# A minibinder for methylated-DNA--protein-cysteine methyltransferase

The starting design is a 65-residue minibinder that lays its strands and loops against methylated-DNA--protein-cysteine methyltransferase, a DNA repair protein, from Actinomycetes. All structures and binding effects here are computed, not measured, with a model scoring each interface.

Target sequence: MNDTLARLHRRLEKQAAAEGLLDVAYTTIDTPVGKLLLAATETGLVRVAYDTEDHDAVLDTLAQRLSPRVLRAPQRLDAAAREIDEYFAGTRRVFDLPLDYSLSSGFRQLVQRQLSHIPYGRTESYKTVAQTVGNPNAVRAVGTACATNPLPVVVPCHRVLRSDGSLGGYIGGLAAKTTLLDLERAA

Starting design: KFTIYEYDYSPEFLEDIKSFLEGGSDISIEIIEAEKVSENTYELLIKVTDKNGRSSLAIIEIDLN

Computed backbone of the complex, before any changes:
């Protein structure tokens, strides 16, 4: 992006916010687990997507489910980008970001909200999470809630393992899950 | 001739801009800011309003020859 385009983009971002023409802001950042798409609403961070999730498809889904007013607005994501960079640098253990859970509902959202209580460097089994949310027989549904977490990394679905310590699944793939767990264990 | 760099995900927004610039769309355009990038090339921040009164923003590049 040349200097003129960068200046016009900043003006576009400001004008859109002032006129109510920006409902979902997004950017991408480079991380040790690949390029991540970040998206936020006025409420907070609403989506984190791995490169393997097809970012154009993710943006189309945000447009359909939230608002067609989806624009690239990196400055609206500065806090989230900084905190994720700090997490991968090993200097941040707890995220302090407003979150928007509107892409989830019901039991899925209940589970996803509970995941944030699993401390950095710790793990829990799917069964333990099911017990904690008050439905000990819903282990498979907990697995689905983890696999469909719209806010991976920040909402720590990577901290949930099978009872035998094996990884289970992960939205960003098992290599990414291993990277996050290794990062947290080294601390 | 023109190039469109930034637009929102409103359905058919890109085609509406192209049609208007080619003389065939029922939309209105307001120039918010213009920057000269070379002798015959300008980059514009525009506001586009469709026939239903819905607005969006875009950055376009126009080459005047």
């Amino acid at each position: 992006m040349n200097d003129t385009l960068a200046r016009l983009h900043r003006r576009l971002e400001k004008q859109a916010a002032a006129e109510g023409l920006l409902d979902v802001a997004y950017t991408t950042i480079d991380t040790p687990v690949g390029k991540l798409l970040l998206a936020a609403t006025e409420t907070g961070l609403v989506r984190v997507a791995y490169d393997t999730e097809d970012h154009d498809a993710v943006l189309d889904t945000l447009a359909q489910r939230l608002s067609p007013r989806v624009l690239r607005a990196p400055q609206r994501l500065d806090a989230a980008a900084r905190e994720i960079d700090e997490y991968f640098a090993g200097t941040r253990r707890v995220f302090d970001l407003p979150l928007d859970y509107s892409l989830s509902s019901g039991f899925r959202q209940l589970v996803q909200r509970q995941l944030s209580h699993i401390p950095y460097g710790r793990t829990e089994s799917y069964k333990t999470v099911a017990q904690t949310v008050g439905n000990p027989n819903a282990v498979r549904a907990v697995g689905t809630a983890c696999a469909t977490n719209p806010l991976p990394v920040v909402v720590p679905c990577h901290r949930v393992l099978r009872s035998d310590g094996s990884l289970g699944g992960y939205i960003g793939g098992l290599a990414a899950k291993t990277t996050l767990l290794d990062l947290e264990r080294a601390a | 001739k023109f190039t469109i760099y930034e637009y929102d995900y409103s359905p058919e927004f890109l085609e509406d801009i192209k049609s208007f610039l080619e003389g065939g769309s029922d939309i209105s355009i307001e120039i918010i800011e213009a920057e000269k990038v070379s002798e015959n090339t300008y980059e514009l921040l525009i506001k586009v309003t469709d026939k239903n009164g819905r607005s969006s923003l875009a950055i376009i590049e126009i080459d005047l020859n």

The binder's Tyr5, Leu45, Leu57 and Ile59 cover a helical target surface that includes Leu5, Leu8, Leu12 and Ala16. Alongside, binder Glu33, Glu35 and Lys47 form salt bridges with target Arg11, Arg7 and Glu19, respectively. A binder loop carrying Asp8 and Tyr9 reaches another patch, around target Leu59, Ala63 and Pro68 to Leu71.

Each design is made from, and compared with, the best so far, called the incumbent. Replacements always refer to the binder and carry forward only when their design becomes the incumbent.

## The loop at position 9 and the sheet face

Q: What happens when Y9F removes a hydroxyl from the loop?

A: Predicted affinity is far lower. Binder Tyr9 rests against target Leu59, Ala63 and Val70 and shares a backbone hydrogen bond with Pro68, whereas the Phe9 design cannot be placed reliably. Since the ring remains, the result suggests that a polar tip matters here, perhaps because target Asp56 and Asp60 are nearby.

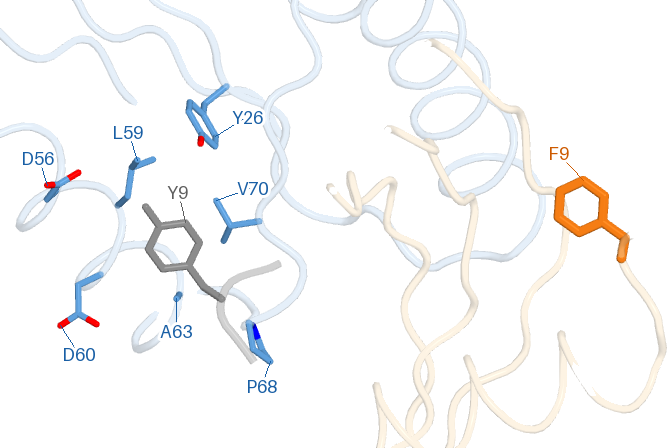
Y9F is overlaid on the earlier pose near target Asp56, Leu59, Asp60 and Ala63, with the old side chain gray, the new one orange and target residues blue. In every panel, a dashed line is a polar contact in that particular model; the text counts only contacts that most of the models share.

Q: How does E6A/D8G/L45F fare, altering the first strand, the loop and the third strand?

A: It is far inferior by the score. In the incumbent, Glu6 grazes the target, Asp8 lies against target Leu71, and Leu45 meets target Arg11 and Leu12. The new design has no dependable binding arrangement. Phenylalanine might crowd the helix, or glycine might loosen the loop, but their effects cannot be separated.

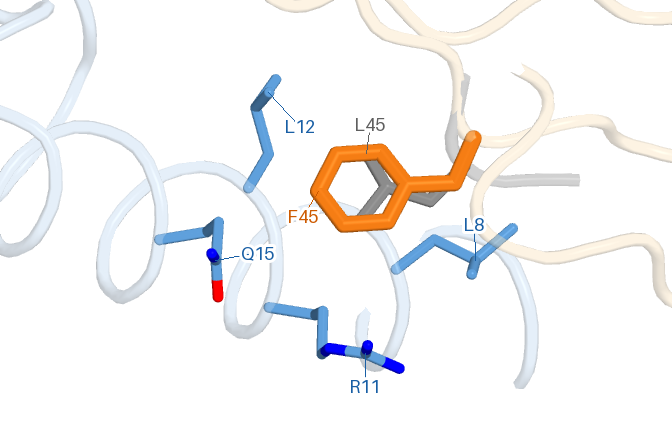
L45F is shown with target Leu8, Arg11, Leu12 and Gln15.

Q: What follows from E33F/S56A/L57R, in the second and fourth strands?

A: The combination is predicted to impair binding severely, and its placement is uncertain. E33F removes the acid that pairs with target Arg11, while L57R puts a charge where leucine covers target Leu12, Gln15, Ala16 and Leu21. Either could be costly. Binder Ser56 has no lasting contact to lose.

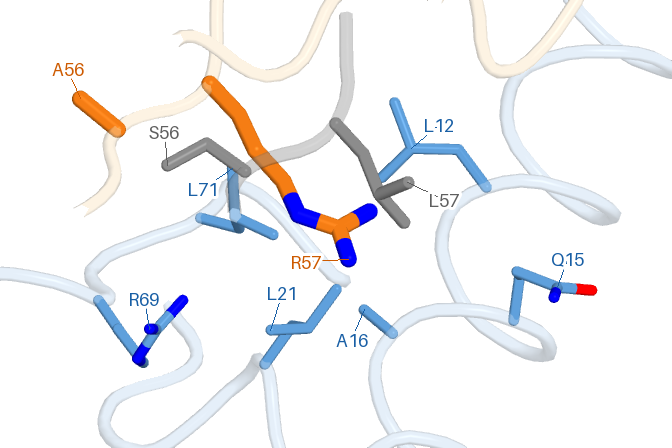
L57R and S56A are overlaid on the earlier pose beside target Leu12, Ala16, Leu21 and Leu71.

## The rim of the sheet and its loops

Q: What does V37Y/E43Q/S55M do at the two ends of the target's helical surface?

A: Predicted affinity is about the same, so the incumbent stays. Loop position 37 trades contact with target Thr4 for packing and a hydrogen bond with Asn2. On the strands, Gln43 still meets target Thr4 and Leu5, and Met55 still meets target Leu21. A new hydrogen bond need not bring a net gain.

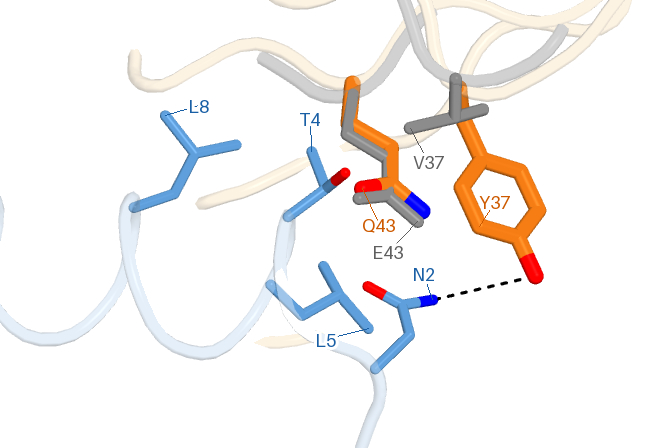
E43Q and V37Y appear with target Asn2, Thr4, Leu5 and Leu8.

Q: How does D8N/Y9R/S10E/E43V compare, changing the loop and the third strand?

A: It is predicted to improve binding and becomes the incumbent. Binder Arg9 adds salt bridges to target Asp56 and Asp60 while keeping contact with Leu59 and Ala63 and the backbone bond to Pro68. Binder Asn8 shifts from target Leu71 to Pro68 and Arg69, and binder Glu10 settles against that proline.

Binder Val43 meets target Met1, Thr4 and Leu8, where glutamate meets Thr4 and Leu5. Arginine plausibly suits the acidic patch and valine the nonpolar one, although no replacement can take sole credit.

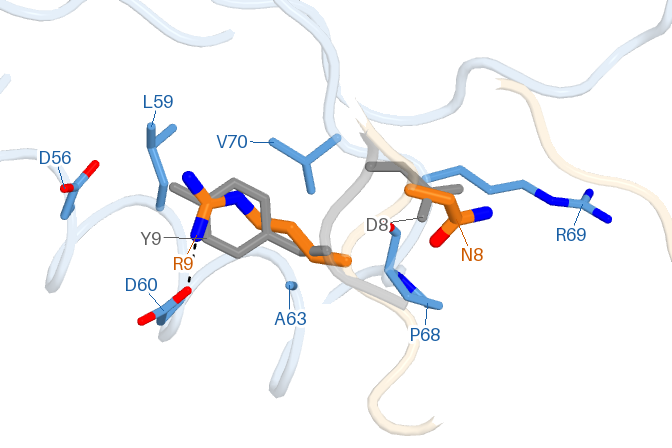
Y9R and D8N are shown with target Asp56, Asp60, Pro68 and Arg69.

Q: What is the effect of S55K alone, on the fourth strand?

A: Predicted affinity is higher, and Lys55 is kept. Serine only brushes target Leu21 and Arg69, and lysine only brushes Glu19 and Leu21, though attraction to that glutamate may help. Elsewhere, binder Glu6 and Asn8 gain hydrogen bonds to target Tyr26 and the Leu21 backbone, respectively, while binder Val43 and Lys47 lose some packing. The benefit may be partly indirect.

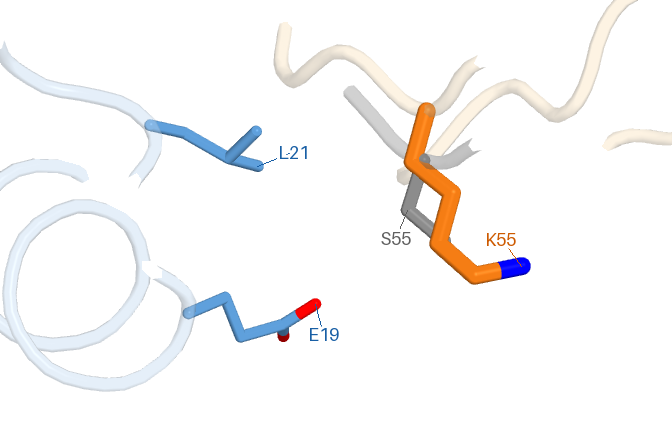
S55K appears beside target Glu19 and Leu21.

Q: What comes of Y7L/E35P/T41I, in two loops and the third strand?

A: This design is superior by the score and takes over as incumbent. Binder Pro35 gives up the salt bridge to target Arg7 but keeps Thr4 and adds Leu8. Binder Leu7 and Ile41 make only glancing contact. Binder Glu6 exchanges its hydrogen bond with target Tyr26 for one with the Arg72 backbone, and binder Arg9 gains packing against target Val70. Nonpolar contact and a stiffer loop may outweigh the lost charge pair, but proline's share is not isolated.

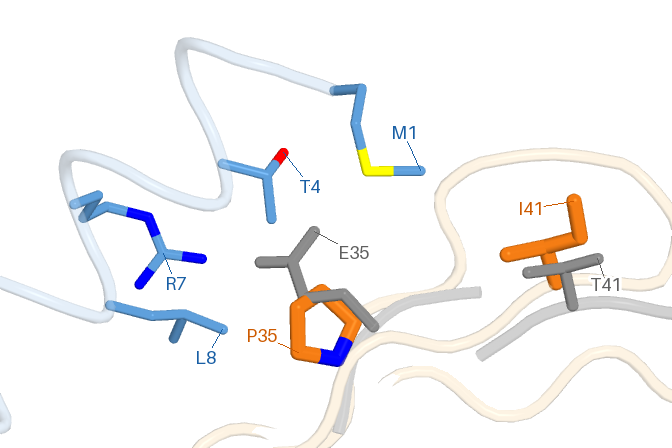
E35P and T41I are shown with target Met1, Thr4, Arg7 and Leu8.

## The acidic patch, the sheet and positions off the interface

Q: How does the loop respond to R9N?

A: Predicted affinity is much lower. Binder Asn9 merely skims target Asp60, Ala63 and Pro68, without arginine's salt bridges, packing or backbone bond. Binder Glu6 also loses its hold on target Leu71 and Arg72. Asparagine is polar, but it probably lacks the reach this patch needs.

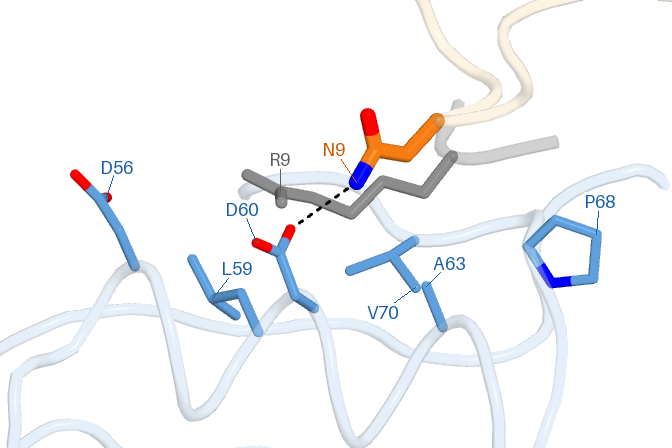
R9N is shown among target Asp56, Leu59, Asp60, Ala63 and Pro68.

Q: What about D16L/S28T/L44Y, in the binder's helix and its second and third strands?

A: The design is inferior by the score. Positions 16 and 28 have no persistent target contact before or after, and position 44 loses a faint touch on target Leu8. Binder Val37 also leaves target Thr4. These small shifts explain little, and the cause may lie within the binder's fold.

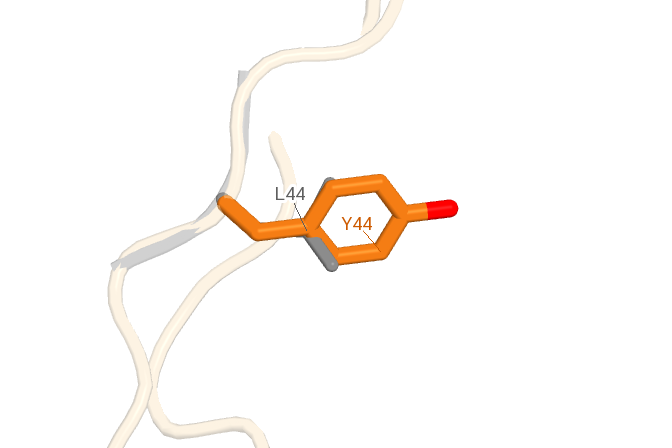
L44Y is shown, with no target residue close enough to draw.

Q: Where does N8F/E10D/I29V/S56A stand, with replacements flanking binder Arg9 and in the sheet?

A: It is predicted to impair binding. Binder Phe8 presses against target Leu21, Arg69 and Leu71, where asparagine makes only light contact, and Asp10 stays on target Pro68. Binder Val29 and Ala56 have no steady partner. The contacts do not account for the decline, but they show that added packing guarantees nothing.

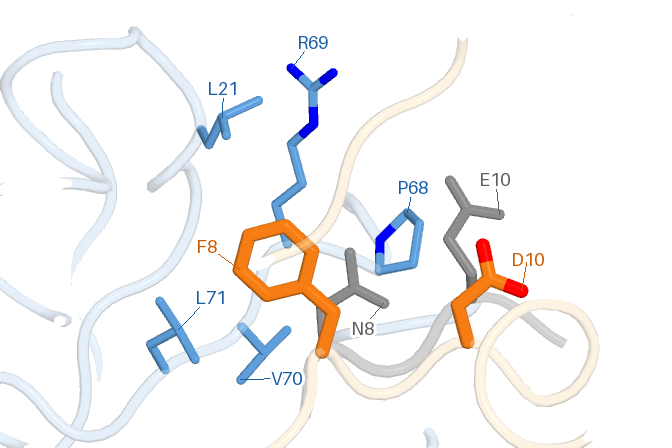
N8F and E10D appear with target Leu21, Pro68, Arg69 and Leu71.

Q: What happens when R9V puts a small, branched residue in the loop?

A: Predicted affinity is far lower, and no reliable complex emerges. Valine cannot reproduce arginine's salt bridges to target Asp56 and Asp60. Taken with the tyrosine, phenylalanine and asparagine designs, this suggests that the position needs both length and a polar end.

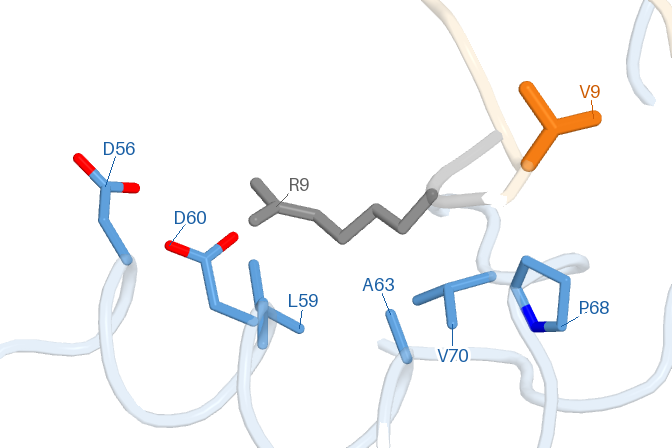
R9V is shown with target Asp56, Leu59, Asp60 and Val70.

Q: How does L45N, on the third strand, compare?

A: By the score it is greatly inferior. Binder Leu45 lies against target Arg11 and Leu12, while the Asn45 design has no trustworthy placement. The side chains are similar in size, so the likely cost is burying an amide where nonpolar atoms meet.

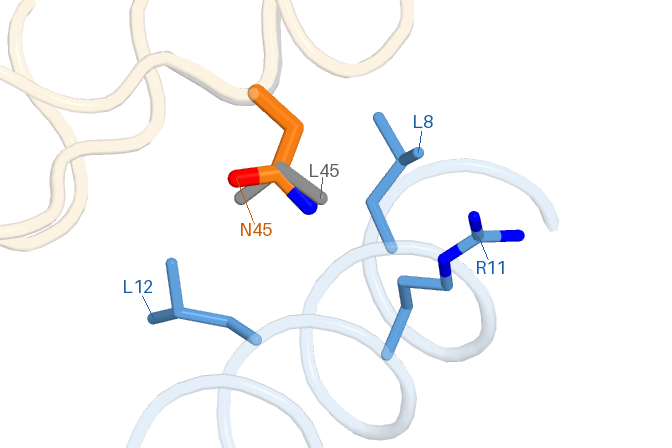
L45N appears beside target Leu8, Arg11 and Leu12.

Q: What does A34S do in the loop after the second strand?

A: Predicted affinity is essentially unchanged, and the incumbent keeps alanine. Neither side chain engages the target steadily, which may be why the hydroxyl is tolerated.

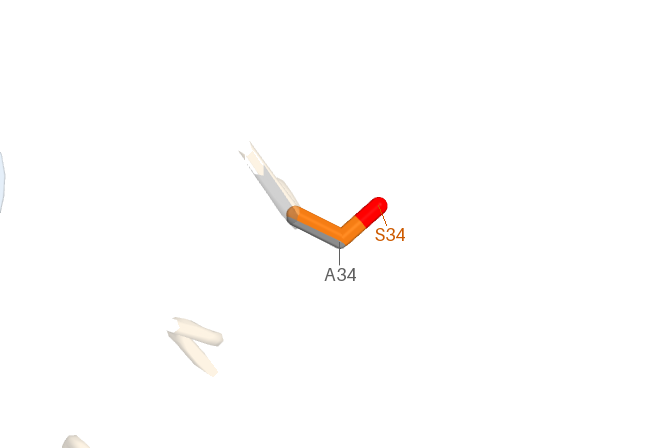
A34S is shown, with no target residue within drawing distance.

Q: What results from E6W/R9F/I32Q/L57N, spread across the sheet and loop?

A: It is predicted to impair binding greatly, leaving the bound arrangement uncertain. The incumbent's Glu6 hydrogen-bonds to target His9 and the Arg72 backbone, its Arg9 pairs with the acidic patch, and its Leu57 covers target Leu12, Gln15 and Ala16. Its Ile32 makes only slight contact. Several well-matched side chains disappear together, so no single one takes the blame.

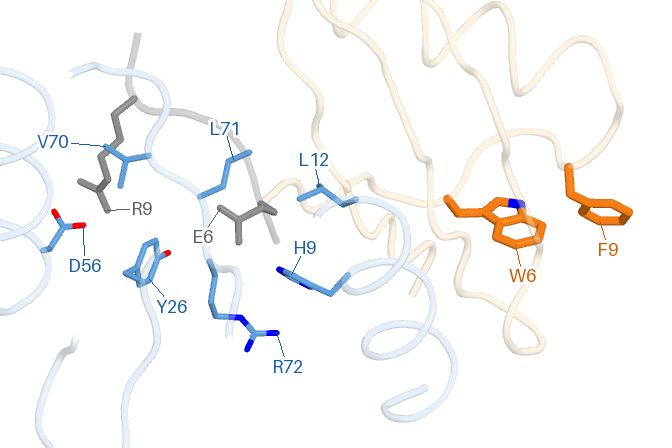
E6W and R9F are overlaid on the earlier pose near target His9, Tyr26, Asp56 and Arg72.

## In and around the third and fourth strands

Q: How does I29V/L44M/N52K fare, in two strands and a loop?

A: Predicted affinity is higher, and all three replacements carry forward. Positions 29 and 52 have no steady target contact either way, and Met44 grazes target Leu8 just as leucine does. The contacts leave the gain unexplained, though internal packing or overall charge could contribute.

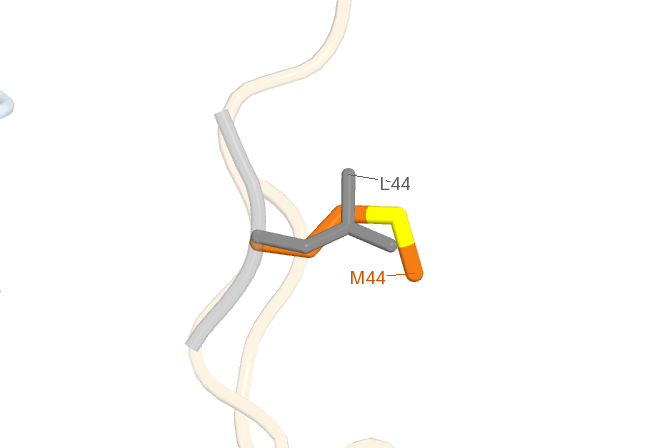
L44M is shown, with no target residue near enough to include.

Q: What is the effect of M44Y alone?

A: The replacement is predicted to impair binding. Binder Tyr44 loses methionine's light touch on target Leu8. Tyrosine here is also part of the inferior D16L/S28T/L44Y design, so a bulky ring may fit this strand position less well than an aliphatic chain.

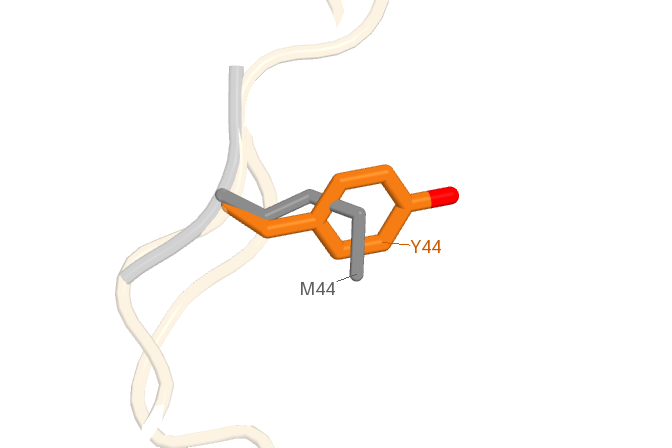
M44Y is shown, with no target residue in drawing range.

Q: What follows from I41F/L57I/A58G, on the third and fourth strands?

A: The design is far inferior by the score. Binder Phe41 makes fuller contact with target Met1, Ile57 adds target Leu21 to leucine's partners, and Gly58 still skims target Leu12. Elsewhere, binder Glu6 swaps its hydrogen bond from target His9 to Tyr26, and binder Asn8 and Val37 lose packing. These mixed changes do not explain so large a drop. Glycine may weaken the strand, but it is not tested alone.

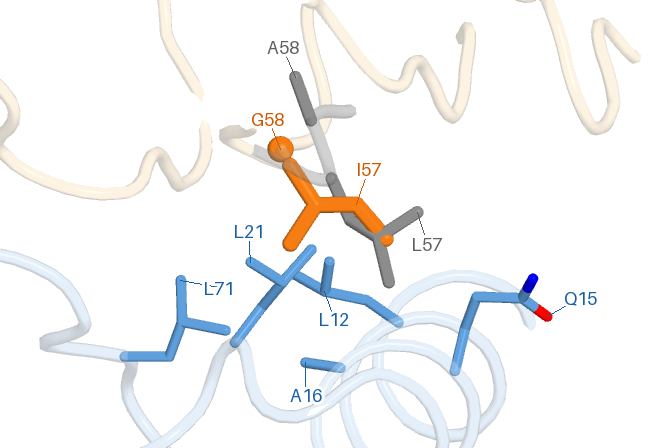
L57I and A58G appear with target Leu12, Gln15, Ala16 and Leu21.

## The whole interface

The best design overall combines D8N/Y9R/S10E/E43V, S55K, Y7L/E35P/T41I and I29V/L44M/N52K. Its predicted affinity is far higher than the starting design's, and its interface is modelled with confidence.

Final design: KFTIYELNREPEFLEDIKSFLEGGSDISVEIIEAPKVSENIYVMLIKVTDKKGRKSLAIIEIDLN

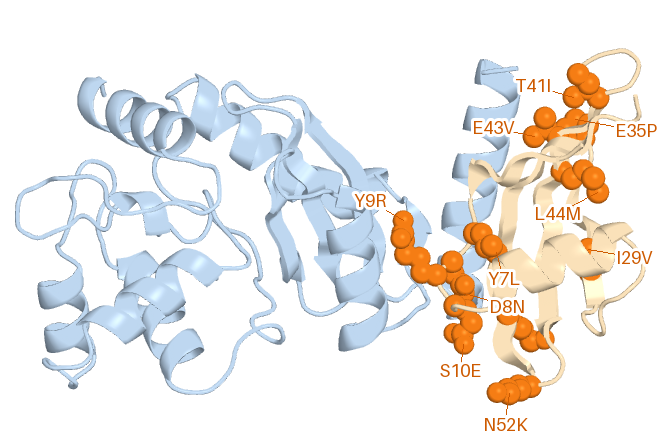
The final complex shows the target in pale blue and the binder in pale orange, with side chains that differ from the start as orange spheres.

The predictions favor a nonpolar sheet face against the target's helical surface, built from binder Leu45, Leu57 and Ile59 and extended by Tyr5, Pro35, Val37 and Val43. Polar partners border it: binder Glu33 pairs with target Arg7 and Arg11, binder Lys47 with target Glu19, and binder Glu6 with target His9 and the Arg72 backbone. Lysine is preferred over serine at binder position 55.

At binder position 9, they favor a long side chain with a polar tip. Arginine fills that role by lying across target Leu59, Ala63 and Val70 and reaching Asp56 and Asp60.

They argue against short or wholly nonpolar residues at binder position 9, asparagine at 45 and tyrosine at 44. Polar residues at 57 and glycine at 8 or 58 also look risky, although that evidence comes only from combined replacements.